# Editing a nanobody against YbaB

The target is the bacterial nucleoid-associated protein YbaB.

Target sequence: MRFTENEMTQAMAGAAKSVLATRKDVRKKQLDVDQVWEQMTRYERFQVLDALGDQVLPVLVALPDVEVESGTRPTFTDEQVRETVEATIASDVGRLQRAVLQRTRVALVQAALAAVPPRQDPDALIVPDHL

Starting nanobody sequence: QVQLQESGGGLVQPGGSLRLSCAASGFTLSDYSMSWVRQAPGEGREWVSSIMKYSYIIYYADSVKGRFTIARDNVKNTLYLLMDSLKSDDTAVYYCARRDYRLGLLTISWGQGTQVTVSS

Predicted starting complex, target first:
Amino acid sequence: MRFTENEMTQAMAGAAKSVLATRKDVRKKQLDVDQVWEQMTRYERFQVLDALGDQVLPVLVALPDVEVESGTRPTFTDEQVRETVEATIASDVGRLQRAVLQRTRVALVQAALAAVPPRQDPDALIVPDHL
Amino acid sequence: QVQLQESGGGLVQPGGSLRLSCAASGFTLSDYSMSWVRQAPGEGREWVSSIMKYSYIIYYADSVKGRFTIARDNVKNTLYLLMDSLKSDDTAVYYCARRDYRLGLLTISWGQGTQVTVSS
């Protein structure tokens, strides 16, 4: 799927936030994950994203290229996501490890896809009030 | 064998510009997140910028945002740092770094560095 740079950035942030939400301190204190993310340094955010990169980015790129209408998000079936995830796992990974990676990556990719913003339409730009 | 060779450093006046290059061999640049990191004399390493693997997601340190541009040329297998509006505080050795994050373990491969000196 051809996502914009902003869409990819928001998708990756969504995957990262899904991981942060599982941390013991975040869950027990019921912290706002969005605020946790925004309070991280740029380097700290990069470190989280880099740790997830191999699990999410190749799958997002390999998803089918679909036409996305302005104001909408691309949608994929659960089978499309699972098949794409399976295709990104190296062939020399053992059967048990492959099953774990598939479940983990599917969950991360679904969190990333849920965070993709609606496609922006440059032709629908609102004219400023002073015009 | 993984190798990173930086070049393009030098002496420049404040407000000047430089382009750093990092020629990579033994791996494909776009398969790894790549960083520029700098070290001023007597100081620790300071992260400057990164470009994410498999994408063009880019991050800059606040100290360089709006002045520096990271770029990756996949044909030449070369990483760049375009530095504009240079300040004396930018004086440092600049390192190219490859981040290899596998199975919860991070390994960083470093180049030898290139000196940037900003002085009037």

All structures and effects on binding described here come from computational prediction, and none has been measured in a laboratory.

## CDR2 and the hydrophobic surface of the target helices

The first mutant changes isoleucine 57 to valine in the binder's CDR2 (numbering runs sequentially along each chain, with no antibody scheme). In the template, meaning the best design so far, Ile57 lies against the target's Met8, Thr9 and Met12. With this edit, predicted affinity for the target falls sharply. The model finds no reliable placement for the mutant, and the starting design remains the template. Valine is shorter by only one carbon, which suggests that this largely hydrophobic patch needs the full reach of isoleucine.

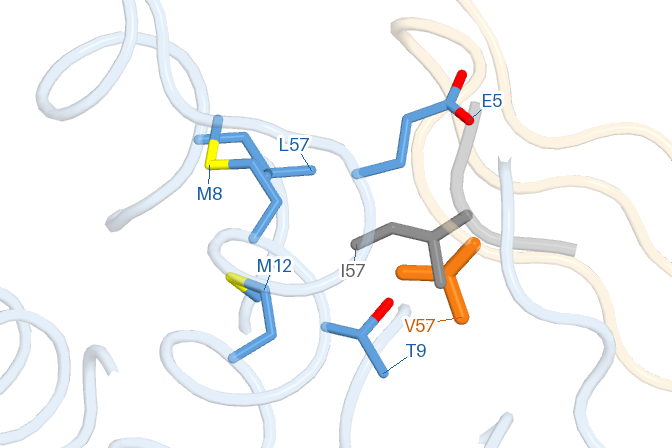
Isoleucine 57 to valine near the target's Met8, Thr9 and Met12, with the old side chain in gray, the new one in orange and target residues in blue. These views use one predicted model apiece and draw its polar contacts as dashes; the discussion ignores those that don't recur across predictions.

The second mutant changes methionine 52 to arginine, at a CDR2 position that rests on the target's Phe46, Leu49 and Asp50. The binder with this edit is predicted to underperform the template. Its position on the target becomes uncertain, and Met52 stays. Although arginine could in principle pair with the target's Asp50, burying a charge beside phenylalanine and leucine probably costs more than that pairing would return.

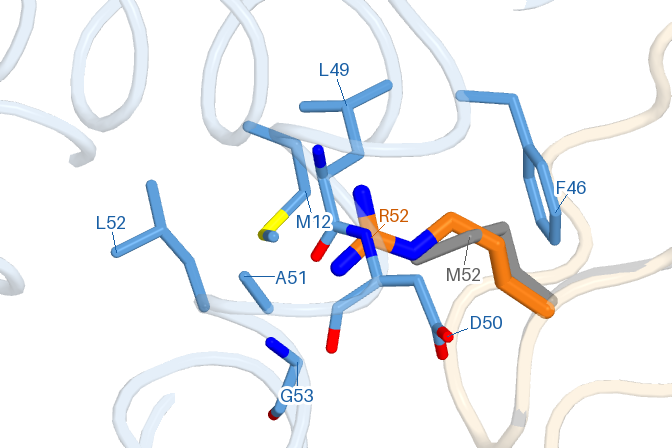
Methionine 52 to arginine, with the mutant overlaid on the template's pose beside the target's Phe46, Leu49 and Asp50.

At the start of CDR2, the binder's Ser50 also touches the target's Phe46. Once serine 50 is changed to arginine, the binder is expected to grip the target far more loosely than the template does. No well-defined complex emerges, and the edit is dropped. A long, positively charged side chain may be hard to accommodate against the aromatic ring, particularly with the target's Arg42 nearby.

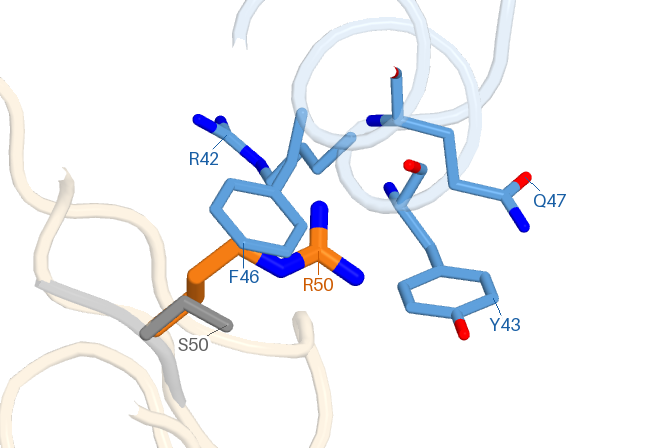
Serine 50 to arginine, with the mutant overlaid on the template's pose near the target's Arg42, Tyr43, Phe46 and Gln47.

## The loops around the target's Asp50 and Asp54

The next mutant combines serine 35 to asparagine in CDR1 with leucine 106 to isoleucine in CDR3. Both original residues are peripheral: Ser35 grazes the target's Phe46, and Leu106 only just reaches its Asp50. By the model's reckoning, this mutant is a much weaker binder than the template. It cannot be placed with confidence, and neither edit is kept. Such faint contacts do not explain the loss, and the effects of the two edits cannot be separated.

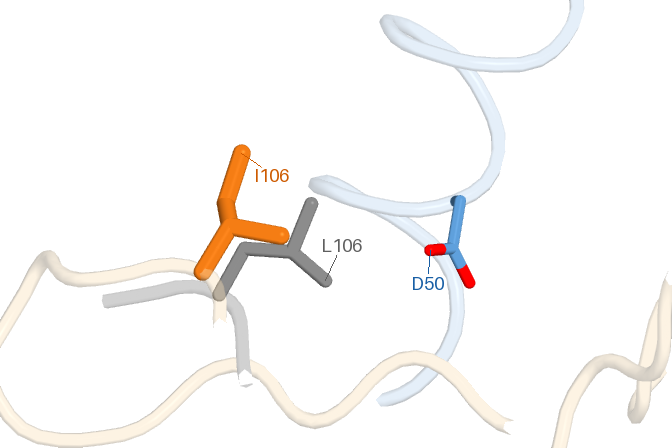
Leucine 106 to isoleucine, with the mutant overlaid on the template's pose near the target's Asp50.

Another edit changes lysine 53 to valine in CDR2. Lys53 lies along the target's Asp50, Gly53 and Asp54, forming salt bridges with both aspartates and a hydrogen bond to the backbone of Asp50. With valine here, affinity for the target is predicted to decrease greatly. The model settles on no dependable binding mode, and Lys53 is retained. A short, uncharged side chain presumably leaves this acidic stretch of helix without an important partner.

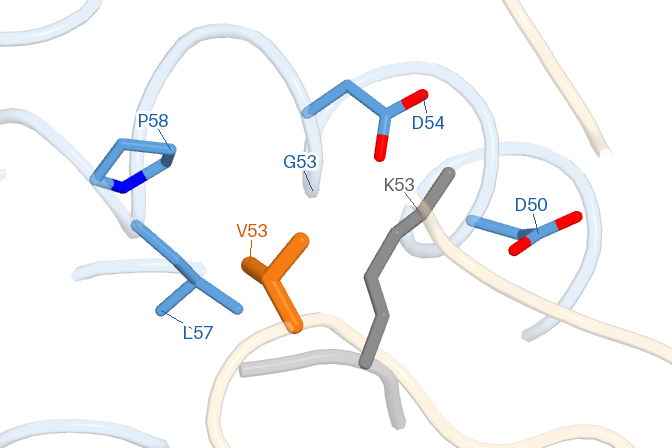
Lysine 53 to valine beside the target's Asp50, Gly53 and Asp54.

## The CDR2 hairpin and its flanking strands

The following mutant changes isoleucine 57 to lysine, replacing the binder side chain that meets the target's Met8, Thr9 and Met12. In the prediction, the binder with this edit falls far short of the template. It has no trustworthy bound arrangement, so the template stands. Lysine has ample length but is unbranched and charged. Taken with the valine result, this suggests that the site needs both hydrophobicity and sufficient bulk.

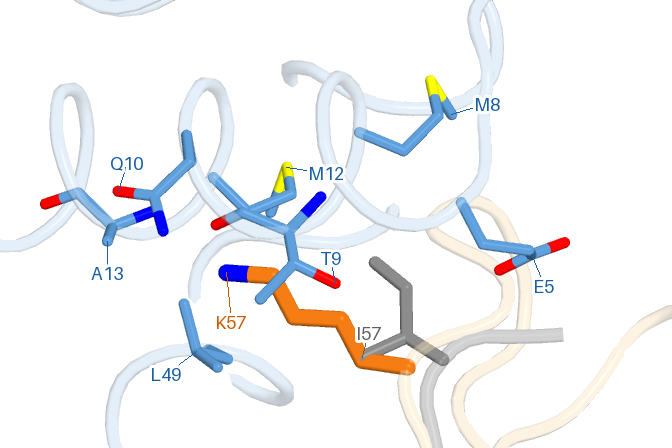
Isoleucine 57 to lysine, with the mutant overlaid on the template's pose near the target's Met8, Thr9 and Met12.

Isoleucine 57 to lysine then recurs together with tyrosine 54 to histidine. The binder's Tyr54, also in CDR2, hydrogen-bonds to the target's Asp54 and leans on its Leu57 and Pro58. Once both edits are made, the binder is expected to hold the target much more loosely than the template does. Its placement is again unresolved, and both edits are discarded. Lys57 is very damaging by itself, so the result shows only that histidine does not rescue it.

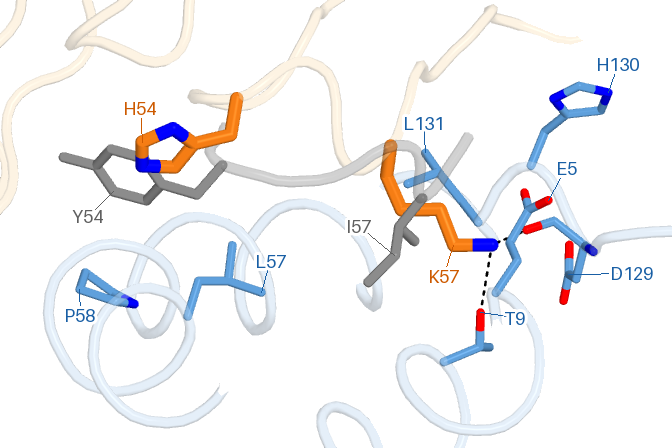
Isoleucine 57 to lysine and tyrosine 54 to histidine, with target residues including Glu5, Thr9, Leu57 and Pro58.

A further mutant pairs serine 50 to methionine in CDR2 with leucine 103 to tyrosine in CDR3. Ser50 sits against the target's Phe46, while Leu103 makes only glancing contact with its Gln97. By the model's reckoning, this mutant is a stronger binder than the template, and it becomes the new template with both edits carried forward.

Met50 reaches the target's Tyr43 as well as Phe46, whereas Tyr103 has no persistent partner on the target. The binder also shifts, bringing its Met52, Tyr56 and Ile57 against the target's Leu57, Met8 and Phe46, respectively. In exchange, its Ser33 leaves the target's Phe46, its Trp47 leaves Arg42, and its Lys53 loses the salt bridge to Asp50. A flexible, uncharged methionine plausibly suits the aromatic surface in a way that arginine does not, although neither edit is tested alone and the gain belongs to the pair.

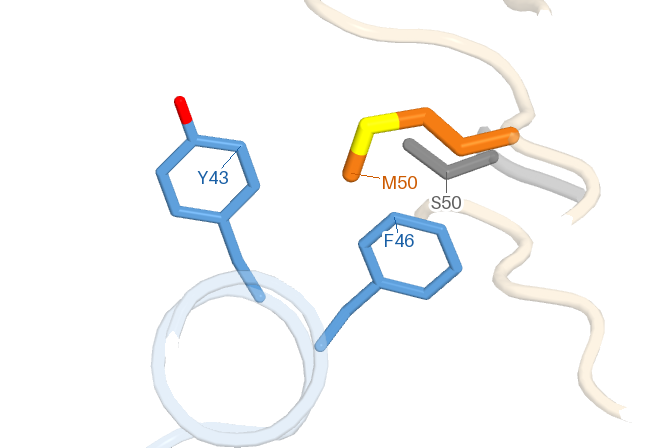
Serine 50 to methionine beside the target's Tyr43 and Phe46.

## CDR1 and the rim near the target's N-terminus

On this template, the next edit changes serine 33 to glycine in CDR1, where the serine hydrogen-bonds to the target's Asp50. With glycine in its place, computed affinity drops steeply. Gly33 makes no lasting contact with the target, and the edit is rejected. The missing hydrogen bond is the likely cause, perhaps compounded by greater flexibility in the loop.

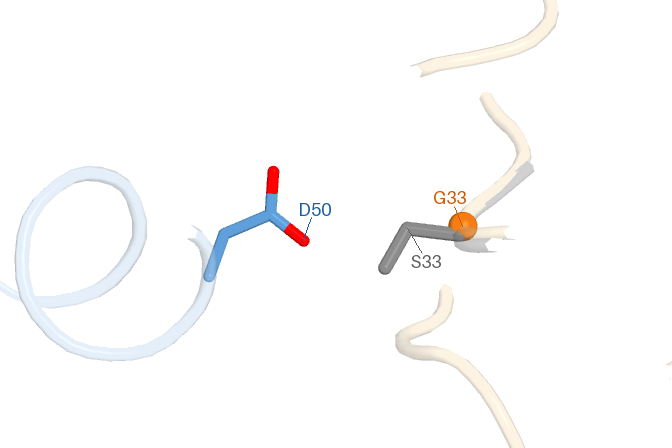
Serine 33 to glycine near the target's Asp50.

Tyrosine 56 to phenylalanine in CDR2 comes together with tyrosine 101 to arginine in CDR3. In the template, Tyr56 contacts the target's Thr4 and Met8, and Tyr101 covers its Asp50 and Ala51. The binder with these edits is predicted to underperform the template by a wide margin, and neither is kept.

Phe56 now lies against the target's Glu5 and Asn6, with a backbone hydrogen bond to its Thr9. The binder's Arg101 and Arg72 form salt bridges with the target's Asp50 and Glu5, respectively, while the binder's Tyr60 loses a backbone hydrogen bond to the target's Arg42. The new charge pairs apparently fail to make up for the contacts given up, but the loss cannot be assigned to either edit.

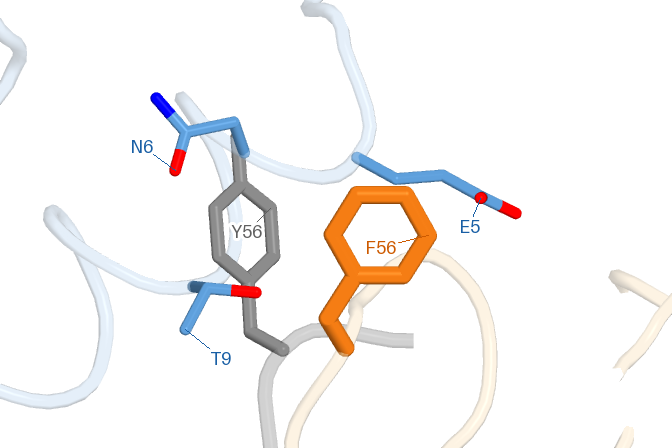
Tyrosine 56 to phenylalanine, with the template overlaid on the mutant's pose near the target's Glu5, Asn6 and Thr9.

A single edit, tyrosine 56 to asparagine, replaces the ring that meets the target's Thr4 and Met8 with a small amide. Once it is made, the modelled grip on the target is far looser than the template's. Asn56 merely brushes the target's Glu5, and the binder moves. Its Lys53 gains contact with the target's Asp54, but its Ile57 parts from the target's Thr9, Leu49 and Leu131. The edit is not retained, and part of its cost may come from disturbing this neighbouring isoleucine.

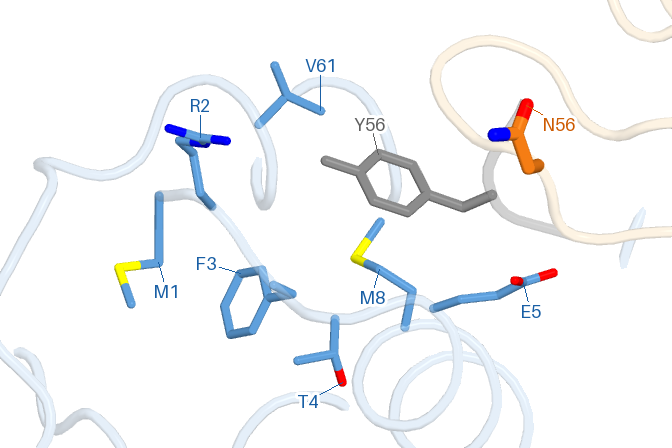
Tyrosine 56 to asparagine near the target's N-terminal residues, including Thr4, Glu5 and Met8.

Changing tyrosine 56 to arginine puts a long, charged side chain at the same binder position. The model rates this mutant a weaker binder than the template, which stays in place. Arg56 rests against the target's Glu5 without forming a salt bridge, and the binder's Tyr103 picks up the target's Val93. These contacts seem a poor exchange for those of the tyrosine with the target's Thr4 and Met8.

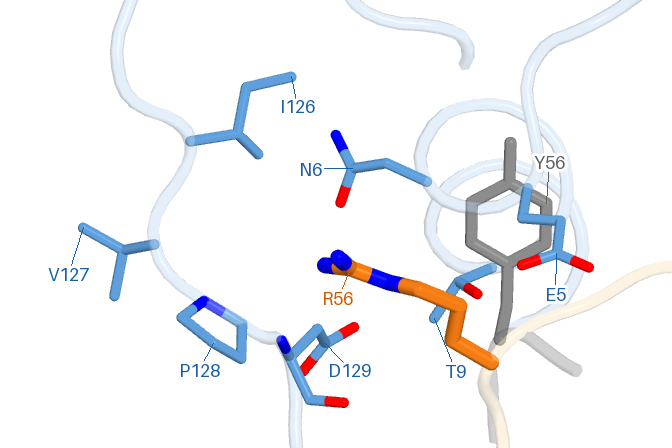
Tyrosine 56 to arginine, with the template overlaid on the mutant's pose near the target's Glu5, Asn6, Thr9 and Ile126 to Asp129.

Tyrosine 56 to isoleucine instead offers the target's Thr4 and Met8 a branched hydrophobic side chain. With this edit, affinity is predicted to decrease. Ile56 keeps contact with the target's Met8 and reaches its Leu57, but no longer meets Thr4, and the binder's Ile57 loses the target's Thr9. Hydrophobic contact with Met8 therefore appears insufficient. Tyr56 is retained, and its shape may help to seat this part of the loop.

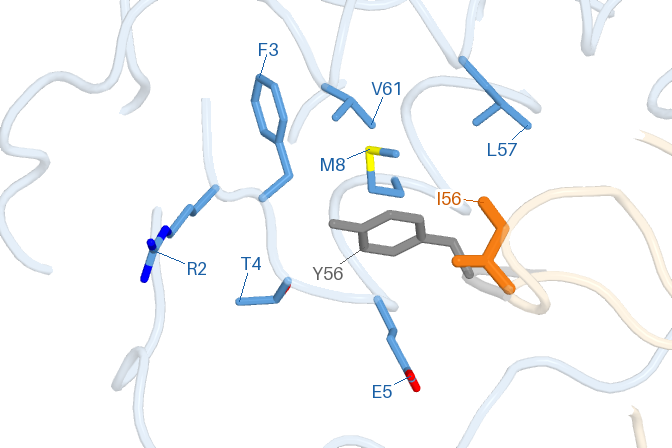
Tyrosine 56 to isoleucine among target residues including Thr4, Met8 and Leu57.

## Positions flanking the target's Phe46

Serine 33 to isoleucine exchanges the CDR1 residue that hydrogen-bonds to the target's Asp50 for a larger, nonpolar one. The binder with this edit is predicted to perform far below the template. The model cannot locate it reliably on the target, and Ser33 stays. Since both glycine and isoleucine fare badly, the position probably needs a small side chain that can donate a hydrogen bond.

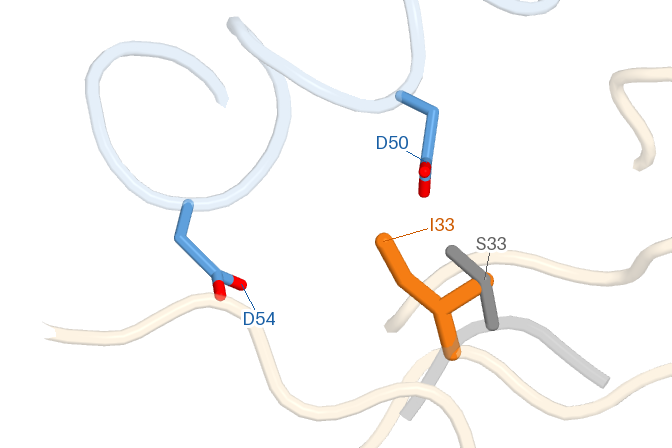
Serine 33 to isoleucine near the target's Asp50 and Asp54.

The next mutant changes tyrosine 59 to valine in CDR2, where the template's ring lies against the target's Arg42, Tyr43 and Phe46. Once this edit is made, the binder is expected to grip the target more tightly than the template does, and the mutant takes over as template.

Val59 keeps contact with the target's Phe46 and also meets its C-terminal Leu131. The binder's Ser33 returns to Phe46, and its Lys53 again lies against the target's Asp50 and hydrogen-bonds to that residue's backbone. Meanwhile, the binder's Tyr54, Tyr56 and Ile57 lose contact with the target's Val61, Met8 and Phe46, respectively. The smaller side chain may let the loops settle more favourably against the acidic helix while preserving a hydrophobic contact.

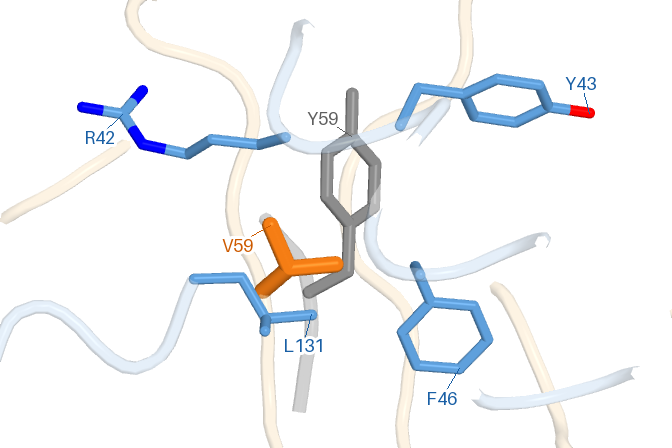
Tyrosine 59 to valine with the target's Arg42, Tyr43, Phe46 and Leu131.

## The interface as a whole

The best design overall carries serine 50 to methionine, tyrosine 59 to valine and leucine 103 to tyrosine. It is predicted to bind far better than the starting nanobody, and its interface is modelled with confidence.

Final nanobody sequence: QVQLQESGGGLVQPGGSLRLSCAASGFTLSDYSMSWVRQAPGEGREWVSMIMKYSYIIVYADSVKGRFTIARDNVKNTLYLLMDSLKSDDTAVYYCARRDYRYGLLTISWGQGTQVTVSS

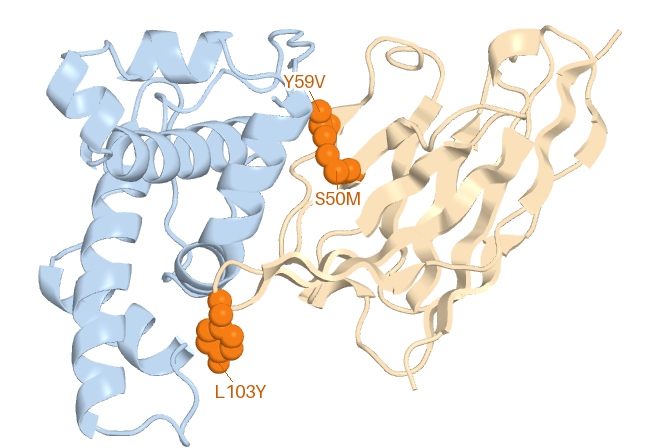
The whole final complex, with the target in pale blue, the binder in pale orange and the side chains that differ from the start as orange spheres.

Against YbaB, the predictions favor a hydrophobic CDR2 surface centred on the target's Phe46. The binder's Met50, Met52 and compact Val59 all meet this ring, while its Ile57 covers the target's Met8, Thr9, Met12 and Leu131. The support for Met50 comes only in combination with Tyr103.

Beside this surface, the predictions favor positive charges and hydrogen-bond donors facing the target's Asp50 and Asp54. The evidence is clearest for a small serine at binder position 33 and a lysine at 53. The binder's Tyr54, Arg99 and Tyr101 also contact this region, though none is edited alone. Toward the edge, its Asp62 and Lys65 form salt bridges with the target's Arg42 and Asp129, respectively, and its Ile58 makes a backbone hydrogen bond to the target's His130; these roles are untested. Tyrosine is preferred at binder position 56, although it has no steady target contact in the final complex.

The predictions disfavor positive charge at binder positions 50, 52 and 57, a shorter side chain at 57, and removal of the polar groups at 33 and 53. Added salt bridges are no assurance of improvement, and the favored designs keep hydrophobic side chains on the target's aromatic and methionine surfaces while preserving the partners of its aspartates.